The target was [ribosomal protein bS18]-alanine N-acetyltransferase from Microbacteriaceae.

Target sequence: MRLERASFPTDAWSEAMMREELASPHGYYVALEQGGRLAGYAGLRAPAGARDGDVQTIALDESARGRGLGRALLRTLLSKAHERRVREVFLEVRDDNPVARGLYASEGFVEAGRRPRYYQPDDVDAIVMRVDVPAWAAARGEDAVASGVNGGWCS

Starting minibinder: QKLSLEELLKLFPHLFPIMARVRKFLAKRGLTLRNSIPALDDVYKVDEDTVGYPISVSGGYNFQVYYNRKTGKIKLKDYDGEELEV

Folding the sequences together gives this model.
């Protein structure tokens, strides 16, 4: 199971099921590795021809937090959304997570709604946030970035 | 109520086939699953054998997915506490 070698028990998940989800034309998933171990992971769902995309997850190992890697993963997903001509990207974030909310706001996300008691068991609301992808790309200079980023993630 | 990092990493590959079943179940009812893979931090222990996590669905709906690791049964629980068996 090459896709899962760094992080997961090999026998708990078939390679075929993982490949099907990762090969979906609607999905885009990236992994951040440090010394051959998975340090972070992010996913975007951006169906071809769709106006909207959704951040599926952005996760960092605790040891990788606080180093700007969350922002780097987010920007990678938004750059892909821009490449696919997605207009808006949505995500959910815990109401009680000011660090993550601040990160998203600093990248141009704005509050678009709220999902009551989304996060359990502590009954925390999700704040739904959205960003205008063309505006994000223009503000960051992403219009000049080639889609062929060479997986220049830490190694 | 939270799982340890070790428990989460062992669970993560199993979430893909669970979400595939949930996606098919929702599609039969005209609903679209908005997220494919839950964040590991969003997974919680419901009881000794059952884990839960939130999902976002079309039309502004959300559910908690309950997965019993012993029986393999999956339930969707809405905000009002109503359960649907997958």
């Amino acid at each position: 199971m090459r896709l899962e070698r760094a992080s997961f028990p090999t026998d708990a998940w078939s390679e075929a099921m993982m490949r099907e989800e990762l090969a979906s034309p609607h999905g885009y998933y990236v992994a951040l590795e440090q010394g051959g171990r998975l340090a972070g992971y992010a996913g975007l769902r951006a169906p071809a021809g769709a106006r909207d995309g959704d951040v599926q997850t952005i996760a960092l190992d605790e040891s990788a937090r606080g180093r700007g890697l969350g922002r780097a993963l987010l920007r990678t997903l938004l750059s892909k959304a821009h490449e696919r001509r997605v207009r808006e990207v949505f995500l959910e974030v815990r109401d009680d997570n000011p660090v993550a909310r601040g990160l998203y706001a600093s990248e141009g996300f704005v509050e678009a709604g709220r999902r009551p008691r989304y996060y359990q068991p502590d009954d925390v609301d999700a704040i739904v946030m959205r960003v205008d992808v063309p505006a994000w790309a223009a503000a960051r200079g992403e219009d000049a970035v080639a889609s062929g980023v060479n997986g220049g993630w830490c190694s | 109520q939270k799982l340890s990092l070790e428990e989460l990493l062992k669970l993560f590959p199993h979430l893909f086939p669970i979400m595939a079943r949930v996606r098919k179940f929702l599609a039969k009812r005209g609903l679209t699953l908005r997220n494919s893979i839950p964040a590991l931090d969003d997974v919680y222990k419901v009881d000794e054998d059952t884990v839960g996590y939130p999902i976002s669905v079309s039309g502004g709906y959300n559910f908690q997915v309950y997965y019993n690791r012993k029986t393999g049964k999956i339930k969707l629980k809405d905000y009002d506490g109503e359960e649907l068996e997958v």

All structures and binding effects here were model predictions, so experiments might show something different.

The first design put leucine in place of the binder's Gly60 and arginine in place of its Tyr79. The glycine's backbone had hydrogen-bonded to target Arg115, and the tyrosine had rested on target Pro116 and Arg117. Our model estimated that the pair boosted binding, and it became the running best. Both new residues touched the target only lightly, but binder Val57 gained a backbone hydrogen bond to target Arg115, which may have helped.

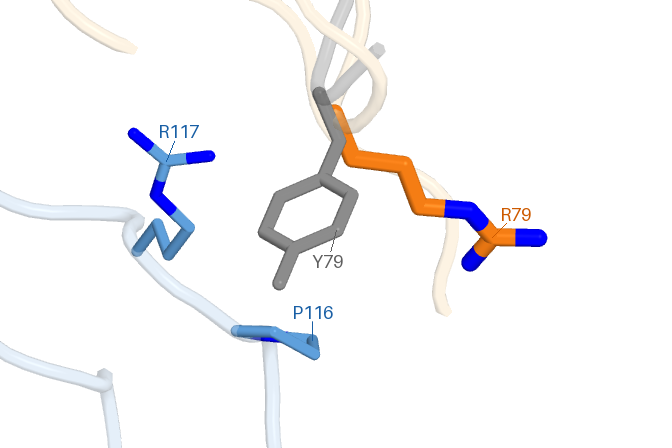
Arginine in place of Tyr79 near target Pro116 and Arg117, with the old side chain gray, the new one orange and target residues blue. Here and below, any dashes link polar atoms that lie close in one sampled model; some don't hold up in repeat predictions, and the text doesn't count them.

Next came phenylalanine in place of Asn35, a loop residue that grazed target Gln56 and Tyr118. When we introduced it, we saw far looser predicted binding. The binder docked differently, with the ring against target residues including Leu38, Tyr41 and Ala59. The large hydrophobic group probably favored another patch at the expense of the original fit.

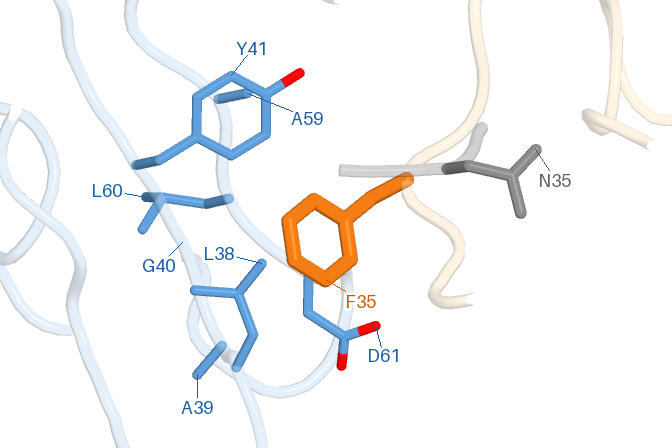
Phenylalanine in place of Asn35 near target Leu38, Tyr41 and Ala59, with the old binder laid onto the new pose.

Proline in place of Ser56 changed a strand residue that hydrogen-bonded to target Glu92 and lay against target Arg115. Our read of the prediction was a gain in affinity, and the edit was carried forward. The proline nestled against target Glu92, Arg115 and Tyr118, and binder Ser36 gained a hydrogen bond to target Arg45. A compact, rigid ring seemed to suit this spot better than a hydroxyl.

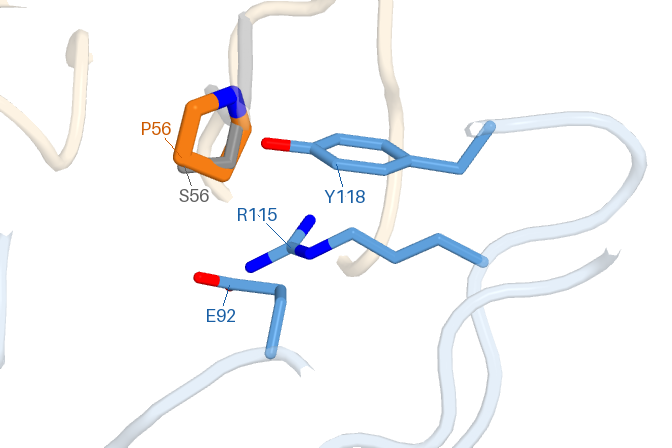
Proline in place of Ser56, with target Glu92, Arg115 and Tyr118.

Threonine in place of Pro56 then replaced the ring lying against those three target residues. The computed verdict: a far worse binder. Threonine hydrogen-bonded to target Glu92 and Tyr118, but the backbone bond from binder Val57 to target Arg115 disappeared. With serine and threonine both behind proline, shape probably mattered more here than side-chain hydrogen bonds.

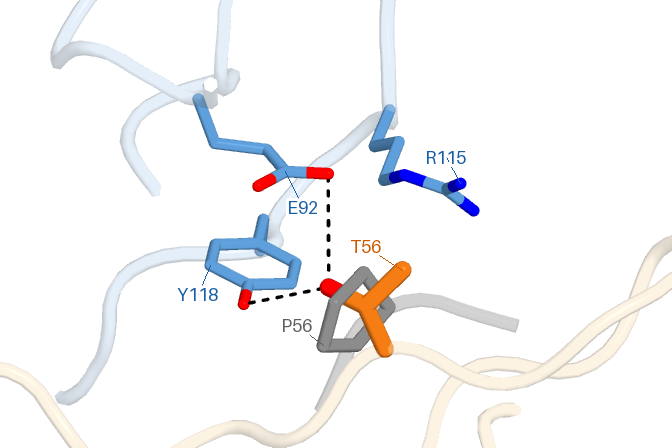
Threonine in place of Pro56, with target Glu92, Arg115 and Tyr118.

Phenylalanine in place of Tyr44 came with threonine in place of Pro54. The tyrosine had leaned on target Gln120 and Pro121, and the proline on target Tyr118. Assessed for binding, the variant was predicted to hold less strongly than the running best. Both positions kept their partners, and threonine added a hydrogen bond to the backbone of target Tyr118, but binder Asp42 left target Tyr119. Losses elsewhere may have outweighed the added bond.

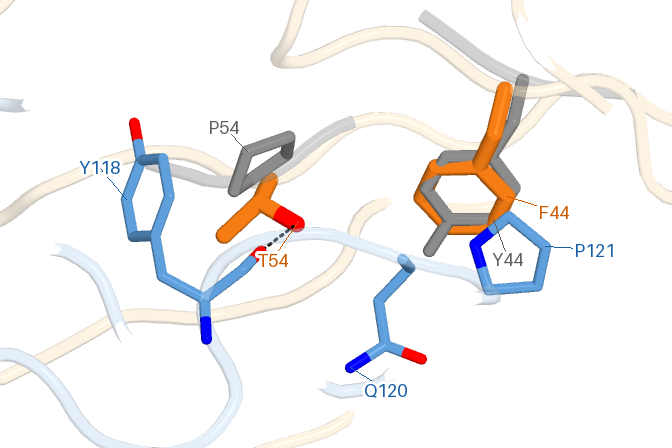
Phenylalanine in place of Tyr44 and threonine in place of Pro54, with target Tyr118, Gln120 and Pro121.

Another design had leucine in place of Arg34 and glutamate in place of Arg79. Binder Arg34 had formed a salt bridge with target Asp54, while binder Arg79 had touched target Pro116 and bonded through its backbone to target Arg117. Honestly, the modelled mutant looked like a step backward. The binder shifted, and both replacements made only glancing contact. Leucine could not pair with aspartate, a plausible cost, though neither edit was tested alone.

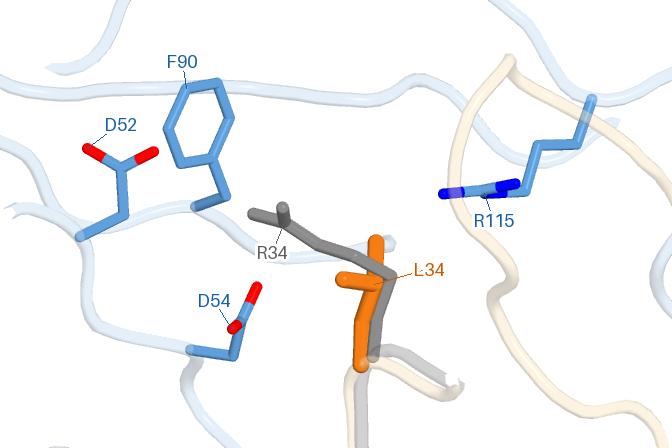
Leucine in place of Arg34, with target Asp52, Asp54, Phe90 and Arg115.

Arginine in place of Ile37 was paired with aspartate in place of Val57. The isoleucine had brushed target Tyr29 and Gln56, and the valine's backbone had bonded to target Arg115. Our model estimated that these edits greatly diminished binding. It could not place the binder reliably, so there were no contacts to explain the loss.

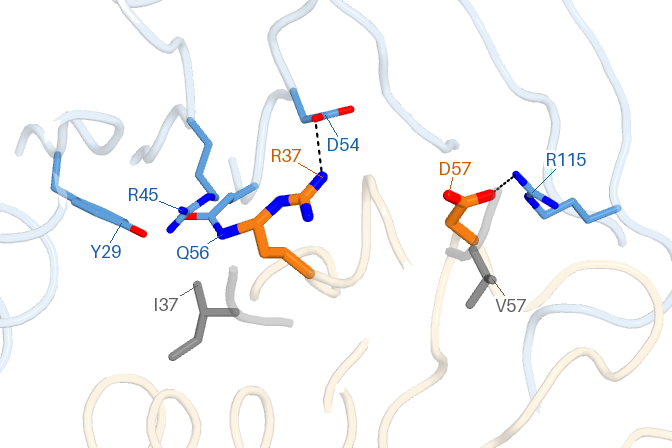
Arginine in place of Ile37 and aspartate in place of Val57, with target Tyr29, Gln56 and Arg115.

Aspartate in place of Tyr44 exchanged the ring that lay on target Gln120 and Pro121 for a short acid. With it introduced, predicted binding was much looser. The aspartate scarcely reached either residue, and the binder moved. This patch probably needed a broad, uncharged surface, which phenylalanine had also supplied.

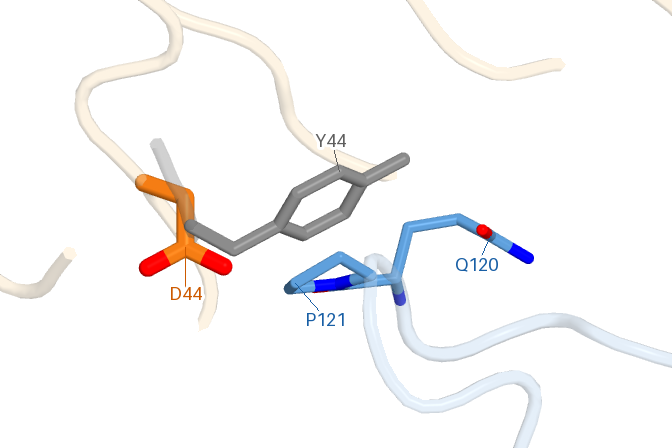
Aspartate in place of Tyr44, with target Gln120 and Pro121.

Methionine in place of Val57 altered a strand residue whose backbone bonded to target Arg115. We read the prediction as a large loss in affinity. The bond survived, but the binder shifted and its Phe12 left target Phe8. Valine's branched side chain favors strands and may have supported the binder's shape better than flexible methionine.

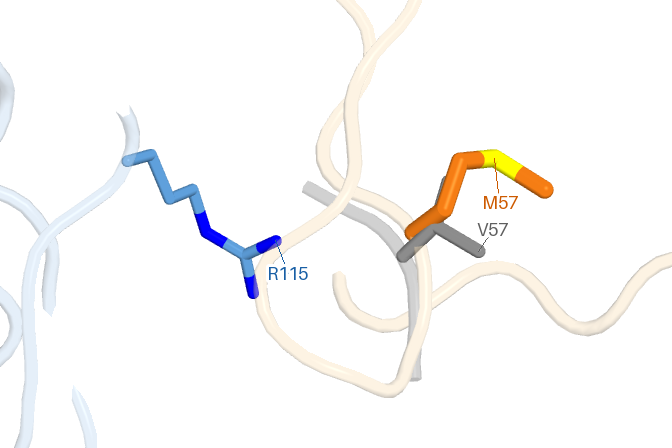
Methionine in place of Val57, with target Arg115.

Histidine in place of Arg23 accompanied valine in place of Leu60. The arginine had sat near the similarly charged target Arg45, and the leucine had by now settled against target Gly113 and Val128. The prediction: a much worse binder. Histidine found no lasting partner, valine only skimmed target Arg115, and the binder slid. Losing leucine's reach may have outweighed any relief from repulsion, but the effects could not be separated.

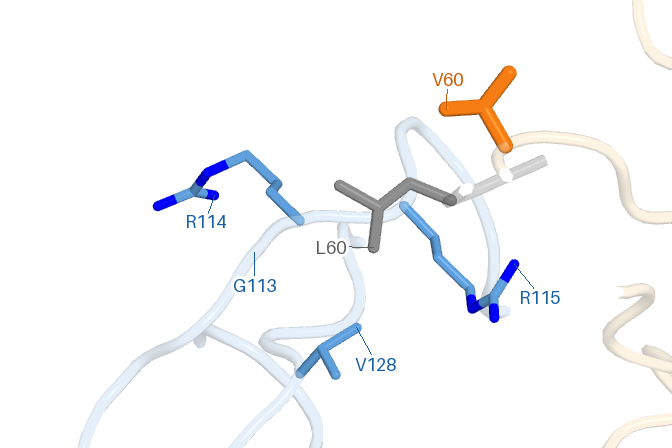
Valine in place of Leu60, with target Gly113, Arg115 and Val128.

Glutamate in place of Arg23 reversed the charge near target Arg45. With it came valine in place of Gln64, which had hydrogen-bonded to the backbone of target Tyr118 and touched target Gln120. In the computed assessment, this variant bound far less strongly than the running best. The binder took a different orientation, with glutamate bonded to target Thr57 and valine making no consistent contact. Either the charge reversal or the lost glutamine bond could have been responsible.

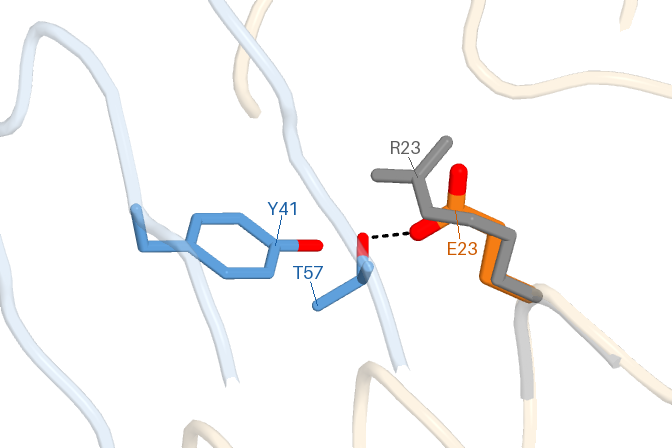
Glutamate in place of Arg23 near target Tyr41 and Thr57, with the old binder laid onto the new pose.

Tyrosine in place of Ser36 was combined with histidine in place of Gln64. The serine had hydrogen-bonded to target Arg45 and, through its backbone, to target Gln56; the glutamine had engaged target Tyr118 and Gln120. Frankly, this mutant looked like a big step backward in the model. Histidine preserved glutamine's contacts. Tyrosine kept the backbone bond and reached target Glu21, but the bond to target Arg45 went and the binder shifted. The ring may have been too bulky for this loop.

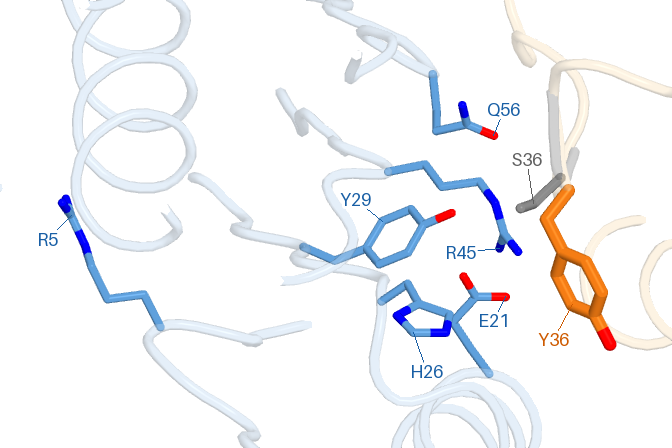
Tyrosine in place of Ser36, with target Glu21, Arg45 and Gln56.

Isoleucine in place of Leu9 changed a helix residue with no persistent target contact. Our model estimated that binding was essentially unchanged, and the running best stood. Isoleucine found no partner either, which probably explained why this conservative edit mattered so little.

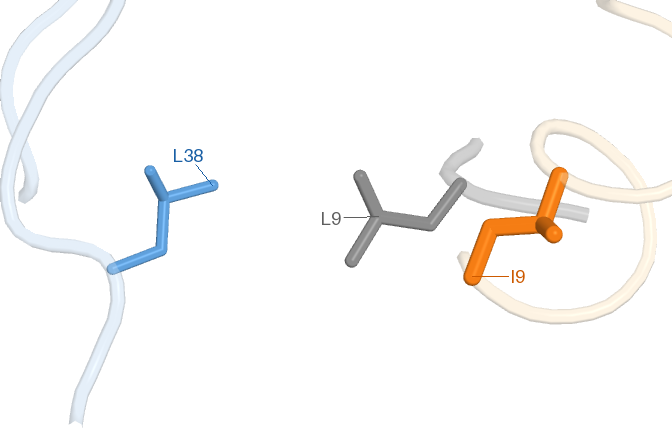
Isoleucine in place of Leu9, with target Leu38.

Arginine in place of Asp41 flipped the charge of a loop residue that had no regular partner in the running best. On introducing it, we saw roughly steady predicted binding, and it was not kept. Arginine hydrogen-bonded to the backbone of target Ile58, while binder Phe12 lost contact with target Phe8. The two changes may have cancelled.

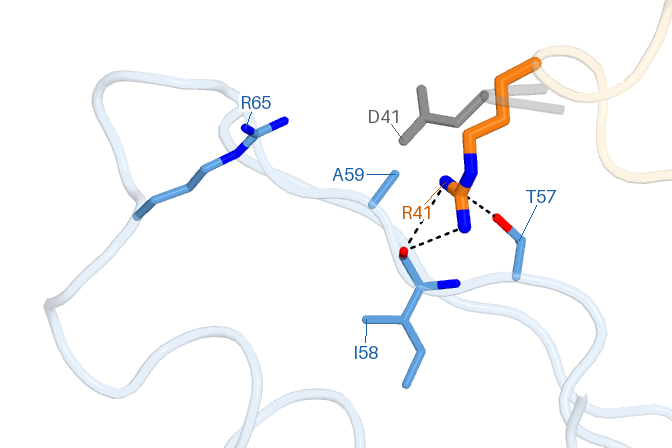
Arginine in place of Asp41, with target Thr57, Ile58, Ala59 and Arg65.

Glutamate in place of Pro13 and aspartate in place of His14 changed two helix residues, neither in sustained contact with the target. The modelled result: a better binder, which became the running best. Glutamate just brushed target Met1 and aspartate stayed clear, but the binder resettled with its Leu8 and Phe12 against target Tyr41. The benefit was probably indirect, perhaps through altered helix geometry or charge.

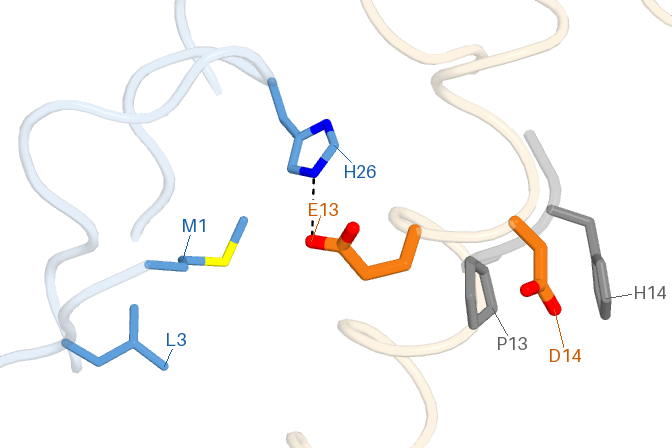
Glutamate in place of Pro13 and aspartate in place of His14, with target Met1, Leu3 and His26.

Aspartate in place of Ile37 followed, where isoleucine now rested on target His26 and made a backbone bond to target Gln56. When binding was modelled, the variant held far less strongly than the running best. Aspartate kept that bond and added one to target Tyr29, but binder Ser36 lost its backbone bond to target Gln56, and binder Leu8 and Phe12 left target Tyr41. One new bond probably could not repay placing a charge where a hydrophobic group had fitted.

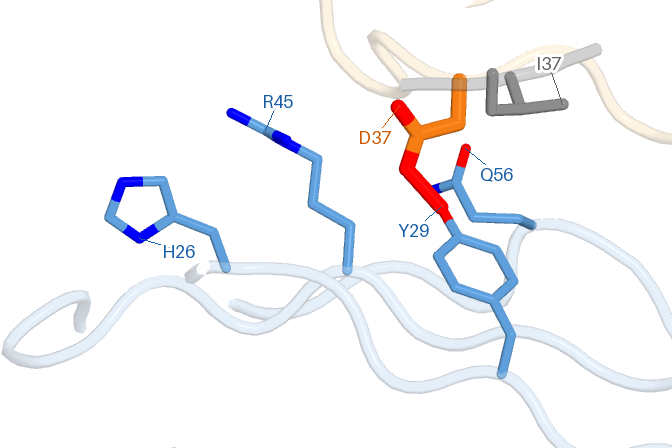
Aspartate in place of Ile37, with target His26, Tyr29, Arg45 and Gln56.

Alanine in place of Leu8 came with alanine in place of Leu40. The first leucine had lain against target Leu38 and Tyr41, while the second had only grazed that tyrosine. Honestly, the predicted mutant looked like a step backward. Both alanines hardly reached target Tyr41, and the binder shifted, bringing its Leu5 there instead. Reduced hydrophobic cover was the likely cost.

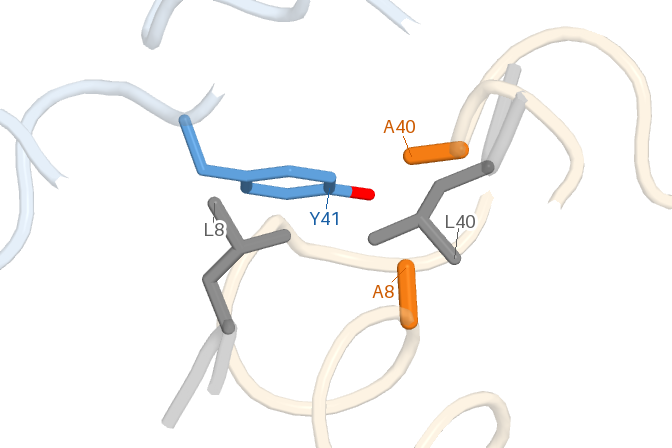
Alanine in place of Leu8 and of Leu40 near target Tyr41, with the old binder laid onto the new pose.

Proline in place of Glu13 was joined by valine in place of Ser36. The glutamate had skimmed target Met1; the serine had touched target His26 and bonded to target Arg45 and Gln56. Our model estimated that the pair sharply diminished binding. Proline grazed target Trp13, valine met target Arg45 without a hydrogen bond, and binder Leu8 and Phe12 slipped off target Tyr41. Restoring the helix proline and removing the hydroxyl could both have contributed.

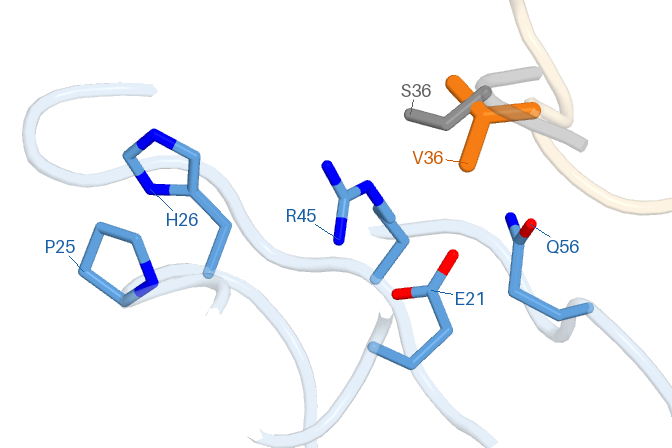
Valine in place of Ser36, with target His26, Arg45 and Gln56.

The overall best design carried glutamate in place of Pro13, aspartate in place of His14, proline in place of Ser56, leucine in place of Gly60 and arginine in place of Tyr79. It was predicted to bind far better than the start, with a confidently modelled interface.

Final sequence: QKLSLEELLKLFEDLFPIMARVRKFLAKRGLTLRNSIPALDDVYKVDEDTVGYPIPVSGLYNFQVYYNRKTGKIKLKDRDGEELEV

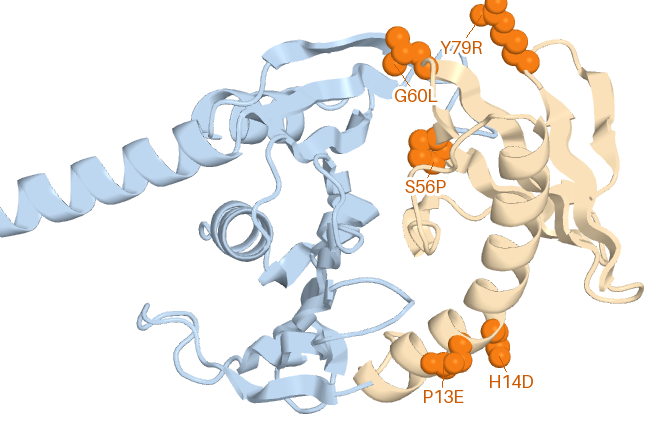
The final complex, with the target pale blue, the binder pale orange and side chains that differ from the start as orange spheres.

The predictions favored binder strands fitted along the target stretch from Arg115 to Pro121. On the binder, that meant proline at 56, the only gain traced to a single edit, with valine at 57 and an aromatic ring at 44. Paired edits suggested keeping proline at 54, leucine at 60, a hydrogen-bonding side chain at 64 and arginine at 79. In the binder's loop, the favored set was Arg34 for target Asp54, small polar Ser36 for target Arg45, and hydrophobic Ile37 for target His26. Its helix did best with acids at 13 and 14 and large hydrophobic residues at 8 and 12 covering target Tyr41.

The predictions argued against bulky rings at binder positions 35 and probably 36, aspartate at 37 or 44, methionine at 57, and trading a snug nonpolar fit for extra hydrogen bonds.